The target was a transcriptional regulator of the XRE family from Cyanophyceae, possibly a single domain of the full protein.

Target sequence: MDMLLERKPLIRWKLRELMARKRVSIRKLAELTGMHRNSINHLRDFDVLPQVGAETLEKLCRALQCTPSDLIEYIPEPEEEQI

The starting binder was an antibody Fv: VH: QVQLQESGPGLVKPSETLSLTCTVSGGSSPGSIYVDGWIRQPPGKGLEWIGSITQSGTTYYNPSLKSRVTISVDTSKNQFSLKMNSMTAADTAVYYCARIELLEISSYSYYTHNSFVYWGQGTLVTVSS VL: QSALTQPPSVSGAPGQRVAISCTGSSANIGAGYYVHWYQQLPRTAPKLLIYGDSRRASGVPDRFSGSQSGTSASLVITGLQPEDEADYFCQSGDLRLYALVFGTGTKVTVL

Folding the sequences together gives this model.
């Protein structure tokens, strides 16, 4: 496809940004969720929606005190400018 | 590691054509994907993307320069080049070659690294009579 | 009429925090193009500092951080050091221009 000008996917995974904003380390999130540090590191490295189920989302939201919309962002395609 | 070096004349007369070559050494890992490009910077001013070229020869040009720019690649020599016609004093700048290297296209990282990871040291091109 | 606008300069004392904005539009940052940041020390080539909005390039200290929201992006330097005195440029793709665009540049001065 267009290798130089490819845009982000419309659905974004924001775990990395949320952990940074809340200053929660991989070790701490693993502790809070009961998940292995390798699993947390793996999920954190995605920019796009990973394979994640409801249980994992619940654990992350509880640990980070957030909602799913803080972890998953939809960015609609731009419309042609009107003004 | 990957190293880029610009070569070409430092002085060009008005209305003439600038011709620069970038030689890439140190090579990327086999199977890596990259896009090479030219960026210029007038003295004391900001960066302007001129254009880029893929390994297969697909070109992308800054629309403000497109009518007078040609970028080409010679993969057998690990070189790519810039030609810019009708040079004027406004084209006096440091010209950089640079490389975008796509480290990974995977299930967990689907973004284009259209960031220039490797840069040459730059070459000043002065347009003067 | 640059597609990405940055403040011309910012300054701070050693140890302080400075932030550099990169203001774009719905045609570039707002269209979903990643923001990248480059540091350019005096009389040197630019160096990749932050890529993919928030990922640090190899060897870059964690006092540098990037973020993106809406049509804008920000580079933050905490614990400002004398060696951080440089020009900083953001970069994005632009859907309307079908081009890569650089920001206008910001000179960081360490007082």
């Amino acid at each position: 496809m267009d290798m130089l000008l490819e845009r982000k996917p419309l659905i974004r995974w924001k775990l990395r940004e949320l952990m940074a904003r809340k200053r929660v380390s991989i070790r701490k999130l693993a502790e809070l969720t009961g998940m292995h540090r390798n699993s947390i590191n793996h999920l954190r490295d995605f920019d796009v929606l990973p394979q994640v189920g409801a249980e994992t989302l619940e654990k992350l939201c509880r640990a980070l005190q957030c909602t799913p919309s803080d972890l998953i962002e939809y960015i609609p395609e731009p419309e042609e400018e009107q003004i | 590691q990957v190293q880029l070096q610009e070569s070409g004349p430092g002085l060009v007369k008005p209305s003439e054509t600038l011709s620069l070559t970038c030689t890439v050494s140190g090579g990327s890992s086999p199977g890596s994907i990259y896009v090479d490009g030219w960026i210029r910077q007038p003295p004391g001013k900001g960066l302007e993307w001129i254009g880029s070229i893929t390994q297969s020869g697909t070109t992308y040009y800054n629309p403000s320069l497109k009518s007078r720019v040609t970028i080409s690649v010679d993969t057998s020599k690990n070189q790519f080049s810039l030609k810019m016609n009708s040079m004027t004093a406004a084209d006096t700048a440091v010209y950089y070659c640079a490389r975008i290297e796509l480290l990974e296209i995977s299930s967990y990282s689907y973004y284009t690294h259209n960031s220039f990871v490797y840069w040459g040291q730059g070459t000043l091109v002065t347009v003067s009579s | 009429q640059s597609a990405l606008t940055q403040p011309p300069s910012v300054s701070g004392a050693p140890g302080q925090r400075v932030a550099i904005s990169c203001t774009g539009s719905s045609a570039n940052i707002g269209a979903g193009y990643y923001v990248h940041w480059y540091q350019q020390l005096p009389r040197t080539a630019p160096k990749l500092l932050i890529y993919g909005d928030s990922r640090r390039a190899s060897g870059v200290p964690d006092r540098f951080s990037g973020s993106q929201s809406g049509t804008s992006a920000s580079l933050v330097i905490t614990g400002l050091q004398p060696e951080d005195e440089a020009d900083y440029f953001c970069q994005s793709g632009d859907l309307r221009l079908y081009a890569l665009v650089f920001g206008t540049g910001t000179k960081v001065t360490v007082l």

The site consisted mostly of loops. It centred on the target's N-terminal stretch from D2 to K8, where hydrophobic M3, L4 and L5 lie between charged residues, and included a patch formed by basic R16, aromatic F46 and acidic D45 and D47. Numbering runs sequentially along each chain rather than by an antibody scheme. All structures and binding outcomes here were computed predictions, and none was measured in an experiment.

## Step 1: light-chain R55E

The verdict on light-chain R55E was reduced predicted binding relative to the starting design. In CDR-L2, the arginine had formed salt bridges with target D45 and D47 and a hydrogen bond to the D45 backbone, despite lying against the like-charged target R16. The variant could not be placed reliably, but repulsion between glutamate and the aspartates was a plausible cause.

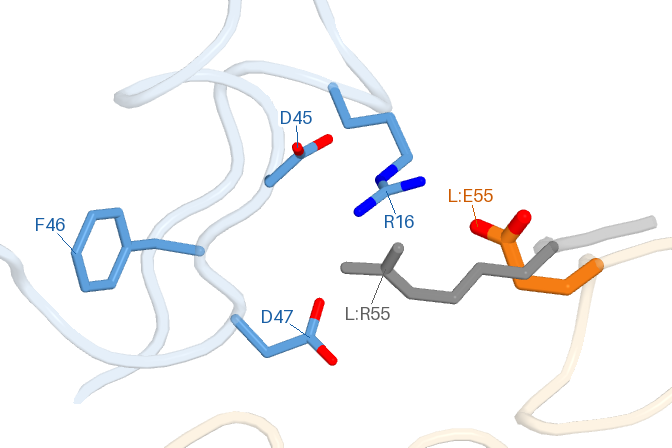
Light-chain R55E is shown with the old side chain in gray, the new one in orange, and target R16, D45, F46 and D47 in blue. These views use one predicted model apiece and draw its polar contacts as dashes; a bond that most other predictions lack is treated as absent in the text.

## Step 2: heavy-chain L102R and light-chain S26Y

Together, heavy-chain L102R and light-chain S26Y moved predicted binding upward. Neither original residue had made a persistent contact. The new arginine in CDR-H3 formed a salt bridge with target E6, while the tyrosine in CDR-L1 rested against target P78 and Q82. Heavy-chain N114 also gained a hydrogen bond to the target M3 backbone. Charge pairing, added aromatic surface or both may have helped, and the pair was carried forward in the running best.

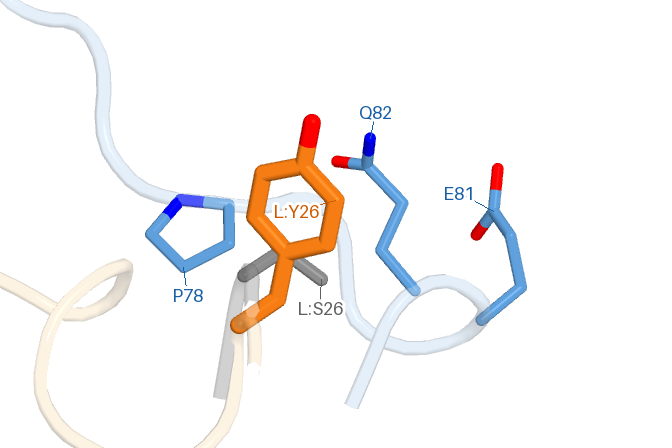
Light-chain S26Y is shown with target P78, E81 and Q82.

## Step 3: heavy-chain Y60M

Heavy-chain Y60M, when placed in the running best, appeared unfavorable to modelled binding. This CDR-H2 tyrosine had lain against target D2 and L4 and hydrogen-bonded to D2. Methionine touched target M1, L4 and L5 but offered no hydroxyl to the aspartate. Although contacts also changed elsewhere, the result suggested that hydrophobic contact did not make up for the polar bond.

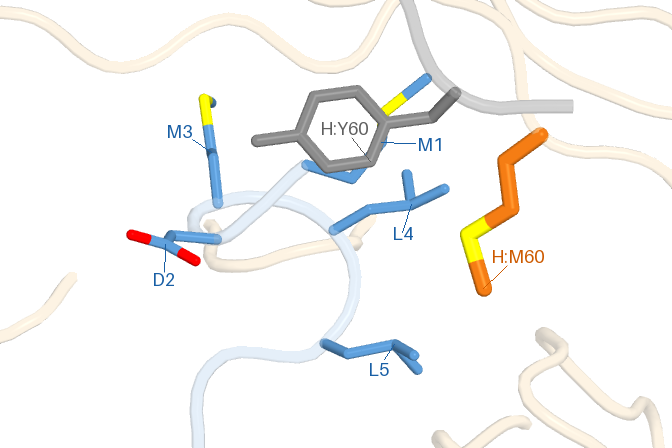
Heavy-chain Y60M is shown with target residues M1 through L5.

## Step 4: light-chain Y33P/R96Y

Light-chain Y33P/R96Y amounted to a predicted loss for binding. The CDR-L1 tyrosine had covered target L5, E6 and R7 and hydrogen-bonded to the L5 backbone, whereas proline only grazed this stretch. In CDR-L3, the arginine had contacted target I83 and bonded to its backbone, but its replacement found no lasting partner. Either loss could have accounted for the decline.

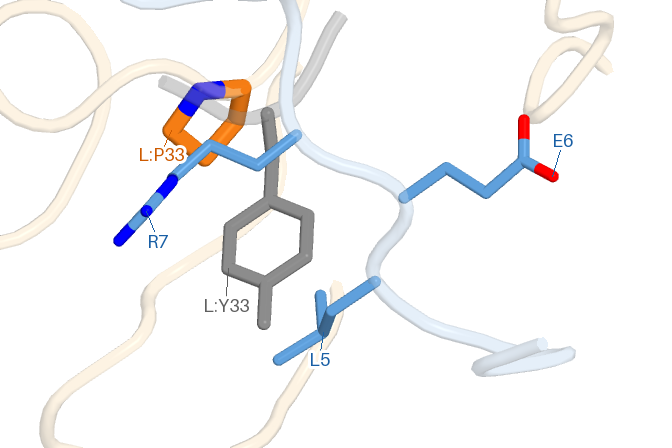
Light-chain Y33P is shown with target L5, E6 and R7.

## Step 5: heavy-chain Y60G/T112N

The heavy-chain Y60G/T112N variant was compared with the running best, and its predicted binding was judged worse. Glycine gave up the hydrogen bond to target D2 and most of the contact with L4. In CDR-H3, asparagine lost the threonine's contact with target E6, although heavy-chain H113 bonded to that glutamate instead. The result agreed with step 3 on the value of the tyrosine, without isolating it.

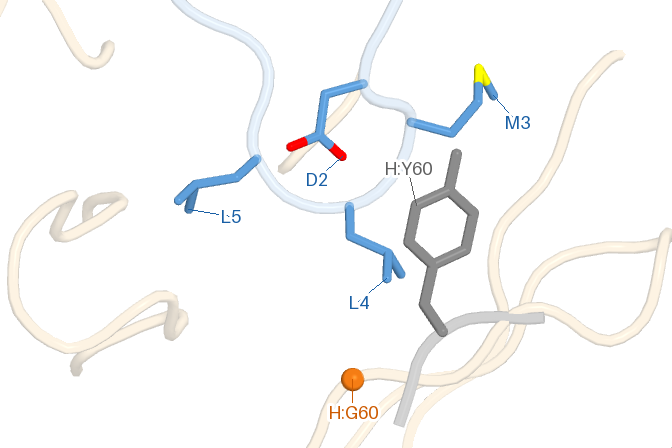
Heavy-chain Y60G is shown with target D2, M3, L4 and L5.

## Step 6: heavy-chain S52K and light-chain G32Y

The verdict on heavy-chain S52K with light-chain G32Y was greatly reduced predicted binding. The CDR-H2 serine had sat against target L4, and the CDR-L1 glycine had shared a backbone hydrogen bond with target K8. No trustworthy arrangement of the complex emerged. Both changes put bulky side chains where small residues had approached the target closely, so crowding at either position was a reasonable inference.

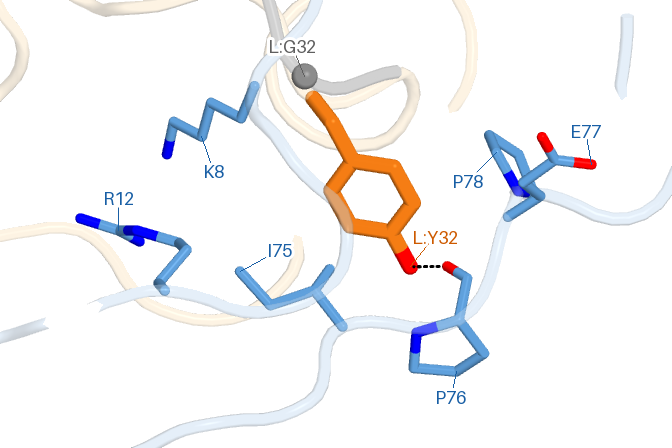
Light-chain G32Y is shown with target K8, R12 and I75 through P78.

## Step 7: heavy-chain I100A/T112S and light-chain Y33F

With heavy-chain I100A/T112S and light-chain Y33F, computed binding went down. Shortening the CDR-H3 side chains removed a marginal contact with target L4 and loosened that with E6. Phenylalanine still covered target L5, E6 and R7, but without the bond to the L5 backbone. The binder also shifted, and heavy-chain Y60 lost its bond to target D2, so no single change could be blamed.

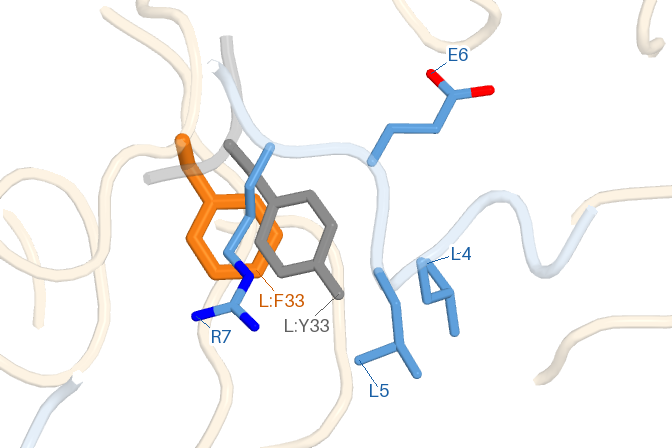
Light-chain Y33F is shown with target L4, L5, E6 and R7.

## Step 8: light-chain D53Q/R55Y/A99M

Placed in the running best, light-chain D53Q/R55Y/A99M seemed strongly unfavorable to predicted binding. The CDR-L2 changes removed the charges that had paired with target K8, D45 and D47, and methionine replaced a CDR-L3 alanine that had just brushed target L5. The lost charge pairing was a likely contributor, though the modelled complex was too uncertain to confirm this.

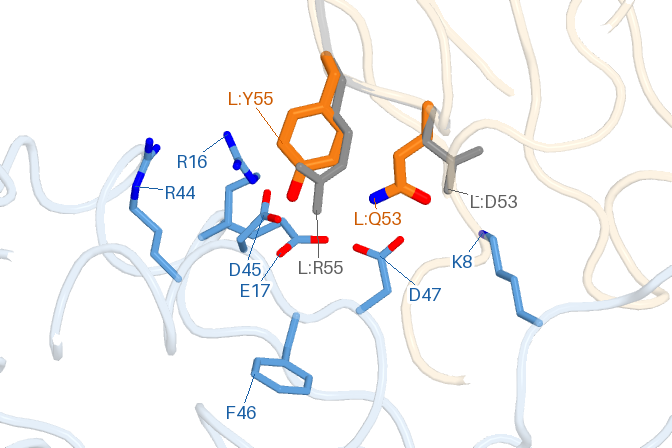
Light-chain R55Y and D53Q are overlaid on the earlier design's pose, with target residues including K8, R16, D45 and D47.

## Step 9: light-chain Y33W/Y34W

Light-chain Y33W/Y34W came out as a loss for modelled binding. The CDR-L1 tryptophans kept the tyrosines' packing partners, target L5 through K8 and D47, but the hydrogen bonds to the L5 backbone and to D47 disappeared. Larger rings apparently did not compensate for the missing polar contacts or for rearrangements elsewhere.

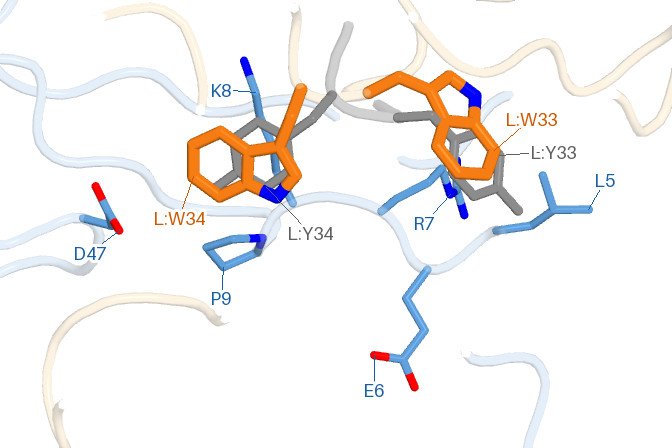
Light-chain Y33W/Y34W is shown with target L5 through P9 and D47.

## Step 10: light-chain G30D

Against the running best, light-chain G30D was predicted to bind worse. Glycine and aspartate alike only skimmed target P78 from CDR-L1, and the sole loss was heavy-chain Y60's packing against target D2. The contacts did not clearly explain this result.

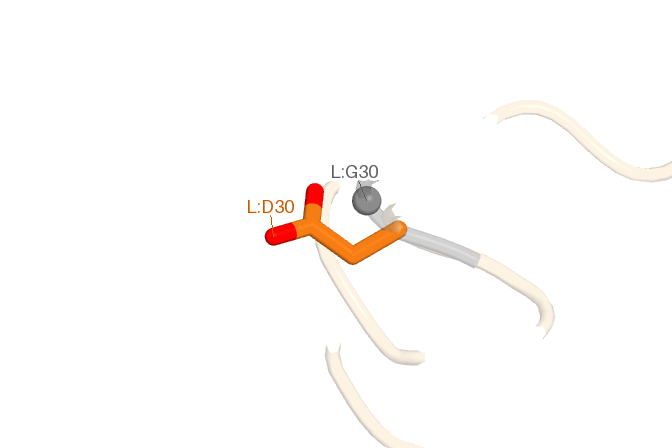
Light-chain G30D is shown with no target residue near enough to draw.

## Step 11: light-chain Y26G/R55A

For light-chain Y26G/R55A, the computed verdict was reduced binding. Glycine surrendered the contacts with target P78 and Q82 acquired in step 2. Alanine still touched target R16 and relieved the repulsion there, but could not pair with target D45 or D47. The combined losses seemingly outweighed both that relief and a new salt bridge between light-chain D53 and target R12.

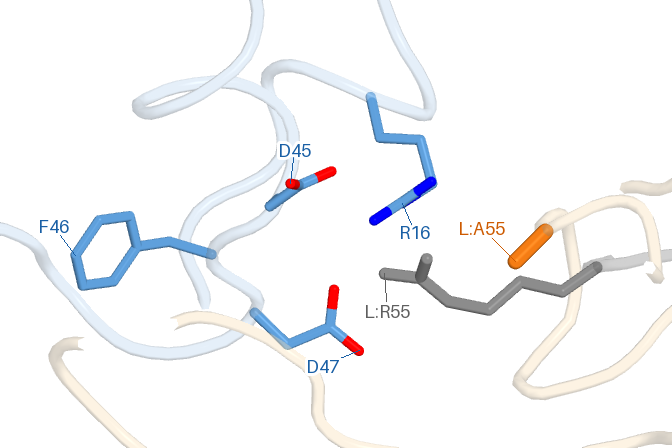
Light-chain R55A is shown with target R16, D45, F46 and D47.

## Step 12: heavy-chain Y108F

Heavy-chain Y108F left predicted binding about level. The CDR-H3 tyrosine had hardly reached target F46, whereas phenylalanine settled against it and made a backbone hydrogen bond with target D47. These added contacts brought no evident benefit, and the running best kept its tyrosine.

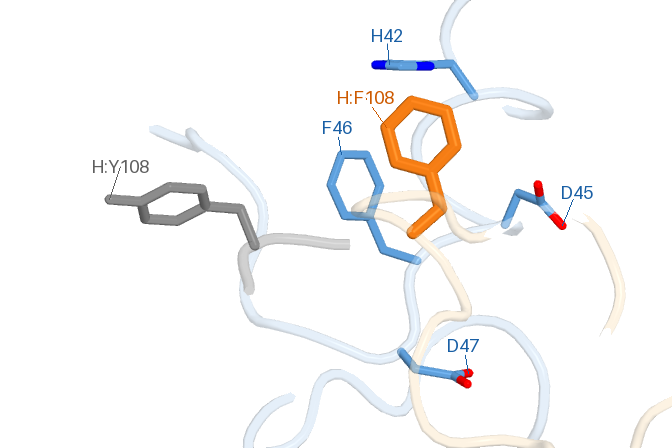
Heavy-chain Y108F is shown with target H42, D45, F46 and D47, the old binder overlaid on the new pose.

## Step 13: light-chain S54D

Light-chain S54D, added to the running best, appeared favorable to predicted binding. The CDR-L2 serine had lacked a stable partner, but aspartate formed a salt bridge with target R16. Its charge may also have eased the repulsion between that arginine and light-chain R55, at no cost to existing salt bridges. The change was carried forward.

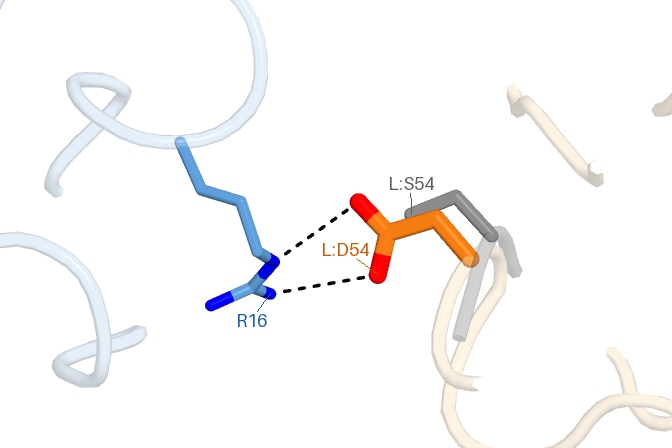
Light-chain S54D is shown with target R16.

## Step 14: light-chain D53Q/L100V

Light-chain D53Q/L100V represented a loss in expected binding. In CDR-L2, glutamine exchanged the salt bridge with target K8 for hydrogen bonds to K8 and E17. The shorter valine in CDR-L3 still met target L4, but heavy-chain V35 no longer did, and light-chain Y33 lost its bond to the target L5 backbone. Weaker charge pairing or looser packing could have been responsible.

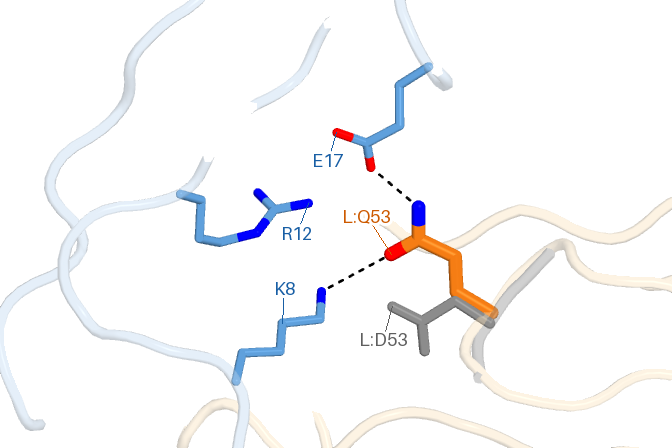
Light-chain D53Q is shown with target K8, R12 and E17.

## Step 15: heavy-chain E104Y/Y110N and light-chain Y33F

The variant combining heavy-chain E104Y/Y110N with light-chain Y33F was judged better in predicted binding and became the running best. In CDR-H3, position 104 made no lasting contact before or after, and position 110 lost faint contacts with target E6 and V48. Phenylalanine stayed against target L5 and R7 but gave up E6 and the L5 backbone bond. The only gain was heavy-chain R102 packing against target M3, so the contacts explained little. The light-chain Y33 hydroxyl was evidently dispensable in this setting.

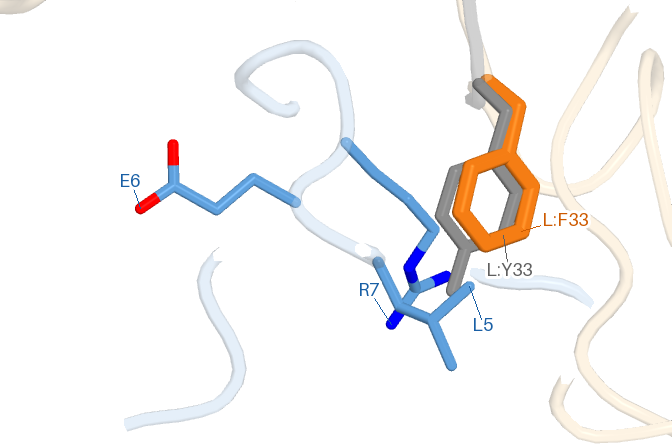
Light-chain Y33F is shown with target L5, E6 and R7.

## The resulting design

The best design overall carried heavy-chain L102R/E104Y/Y110N and light-chain S26Y/Y33F/S54D. Its predicted binding was far better than that of the starting design, and its interface was modelled with moderate confidence.

Final sequence: VH: QVQLQESGPGLVKPSETLSLTCTVSGGSSPGSIYVDGWIRQPPGKGLEWIGSITQSGTTYYNPSLKSRVTISVDTSKNQFSLKMNSMTAADTAVYYCARIERLYISSYSNYTHNSFVYWGQGTLVTVSS VL: QSALTQPPSVSGAPGQRVAISCTGSYANIGAGFYVHWYQQLPRTAPKLLIYGDDRRASGVPDRFSGSQSGTSASLVITGLQPEDEADYFCQSGDLRLYALVFGTGTKVTVL

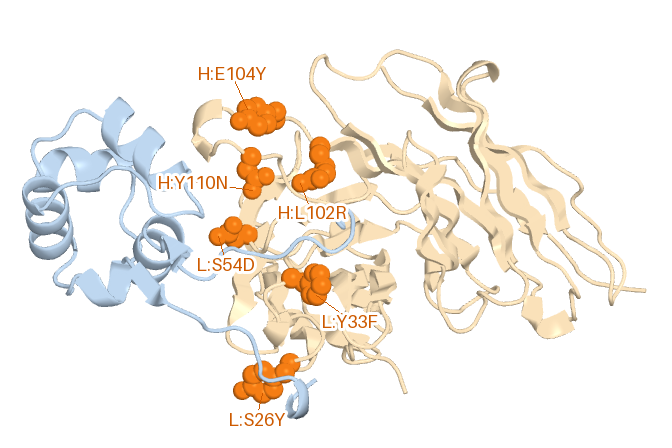
The whole final complex is shown with the target in pale blue, the binder in pale orange, and side chains that differ from the start as orange spheres.

## What the target wanted from a binder

The predictions favored a hydrophobic cradle for target M3 and L4, built from heavy-chain I33, V35, W49 and Y60 and light-chain L100. At its edge, heavy-chain Y60 and light-chain Y98 hydrogen-bonded to target D2, and tyrosine outperformed methionine at the heavy-chain position. Along target L5 to K8, the preferred designs had tyrosine or phenylalanine at light-chain 33 and tyrosine at 34.

They also favored matching charges residue by residue: aspartates at light-chain 53 and 54 for target K8 and R16, and arginine at light-chain 55 for target D45 and D47. Heavy-chain R102 facing target E6 and light-chain Y26 against target P78 and Q82 were beneficial as a pair.

The predictions argued against an acid at light-chain 30 or 55. On the less direct evidence of combined changes, they also discouraged stripping charge from CDR-L2, adding bulk at heavy-chain S52 and light-chain G32, and replacing the CDR-L1 aromatics with glycine, proline or tryptophan.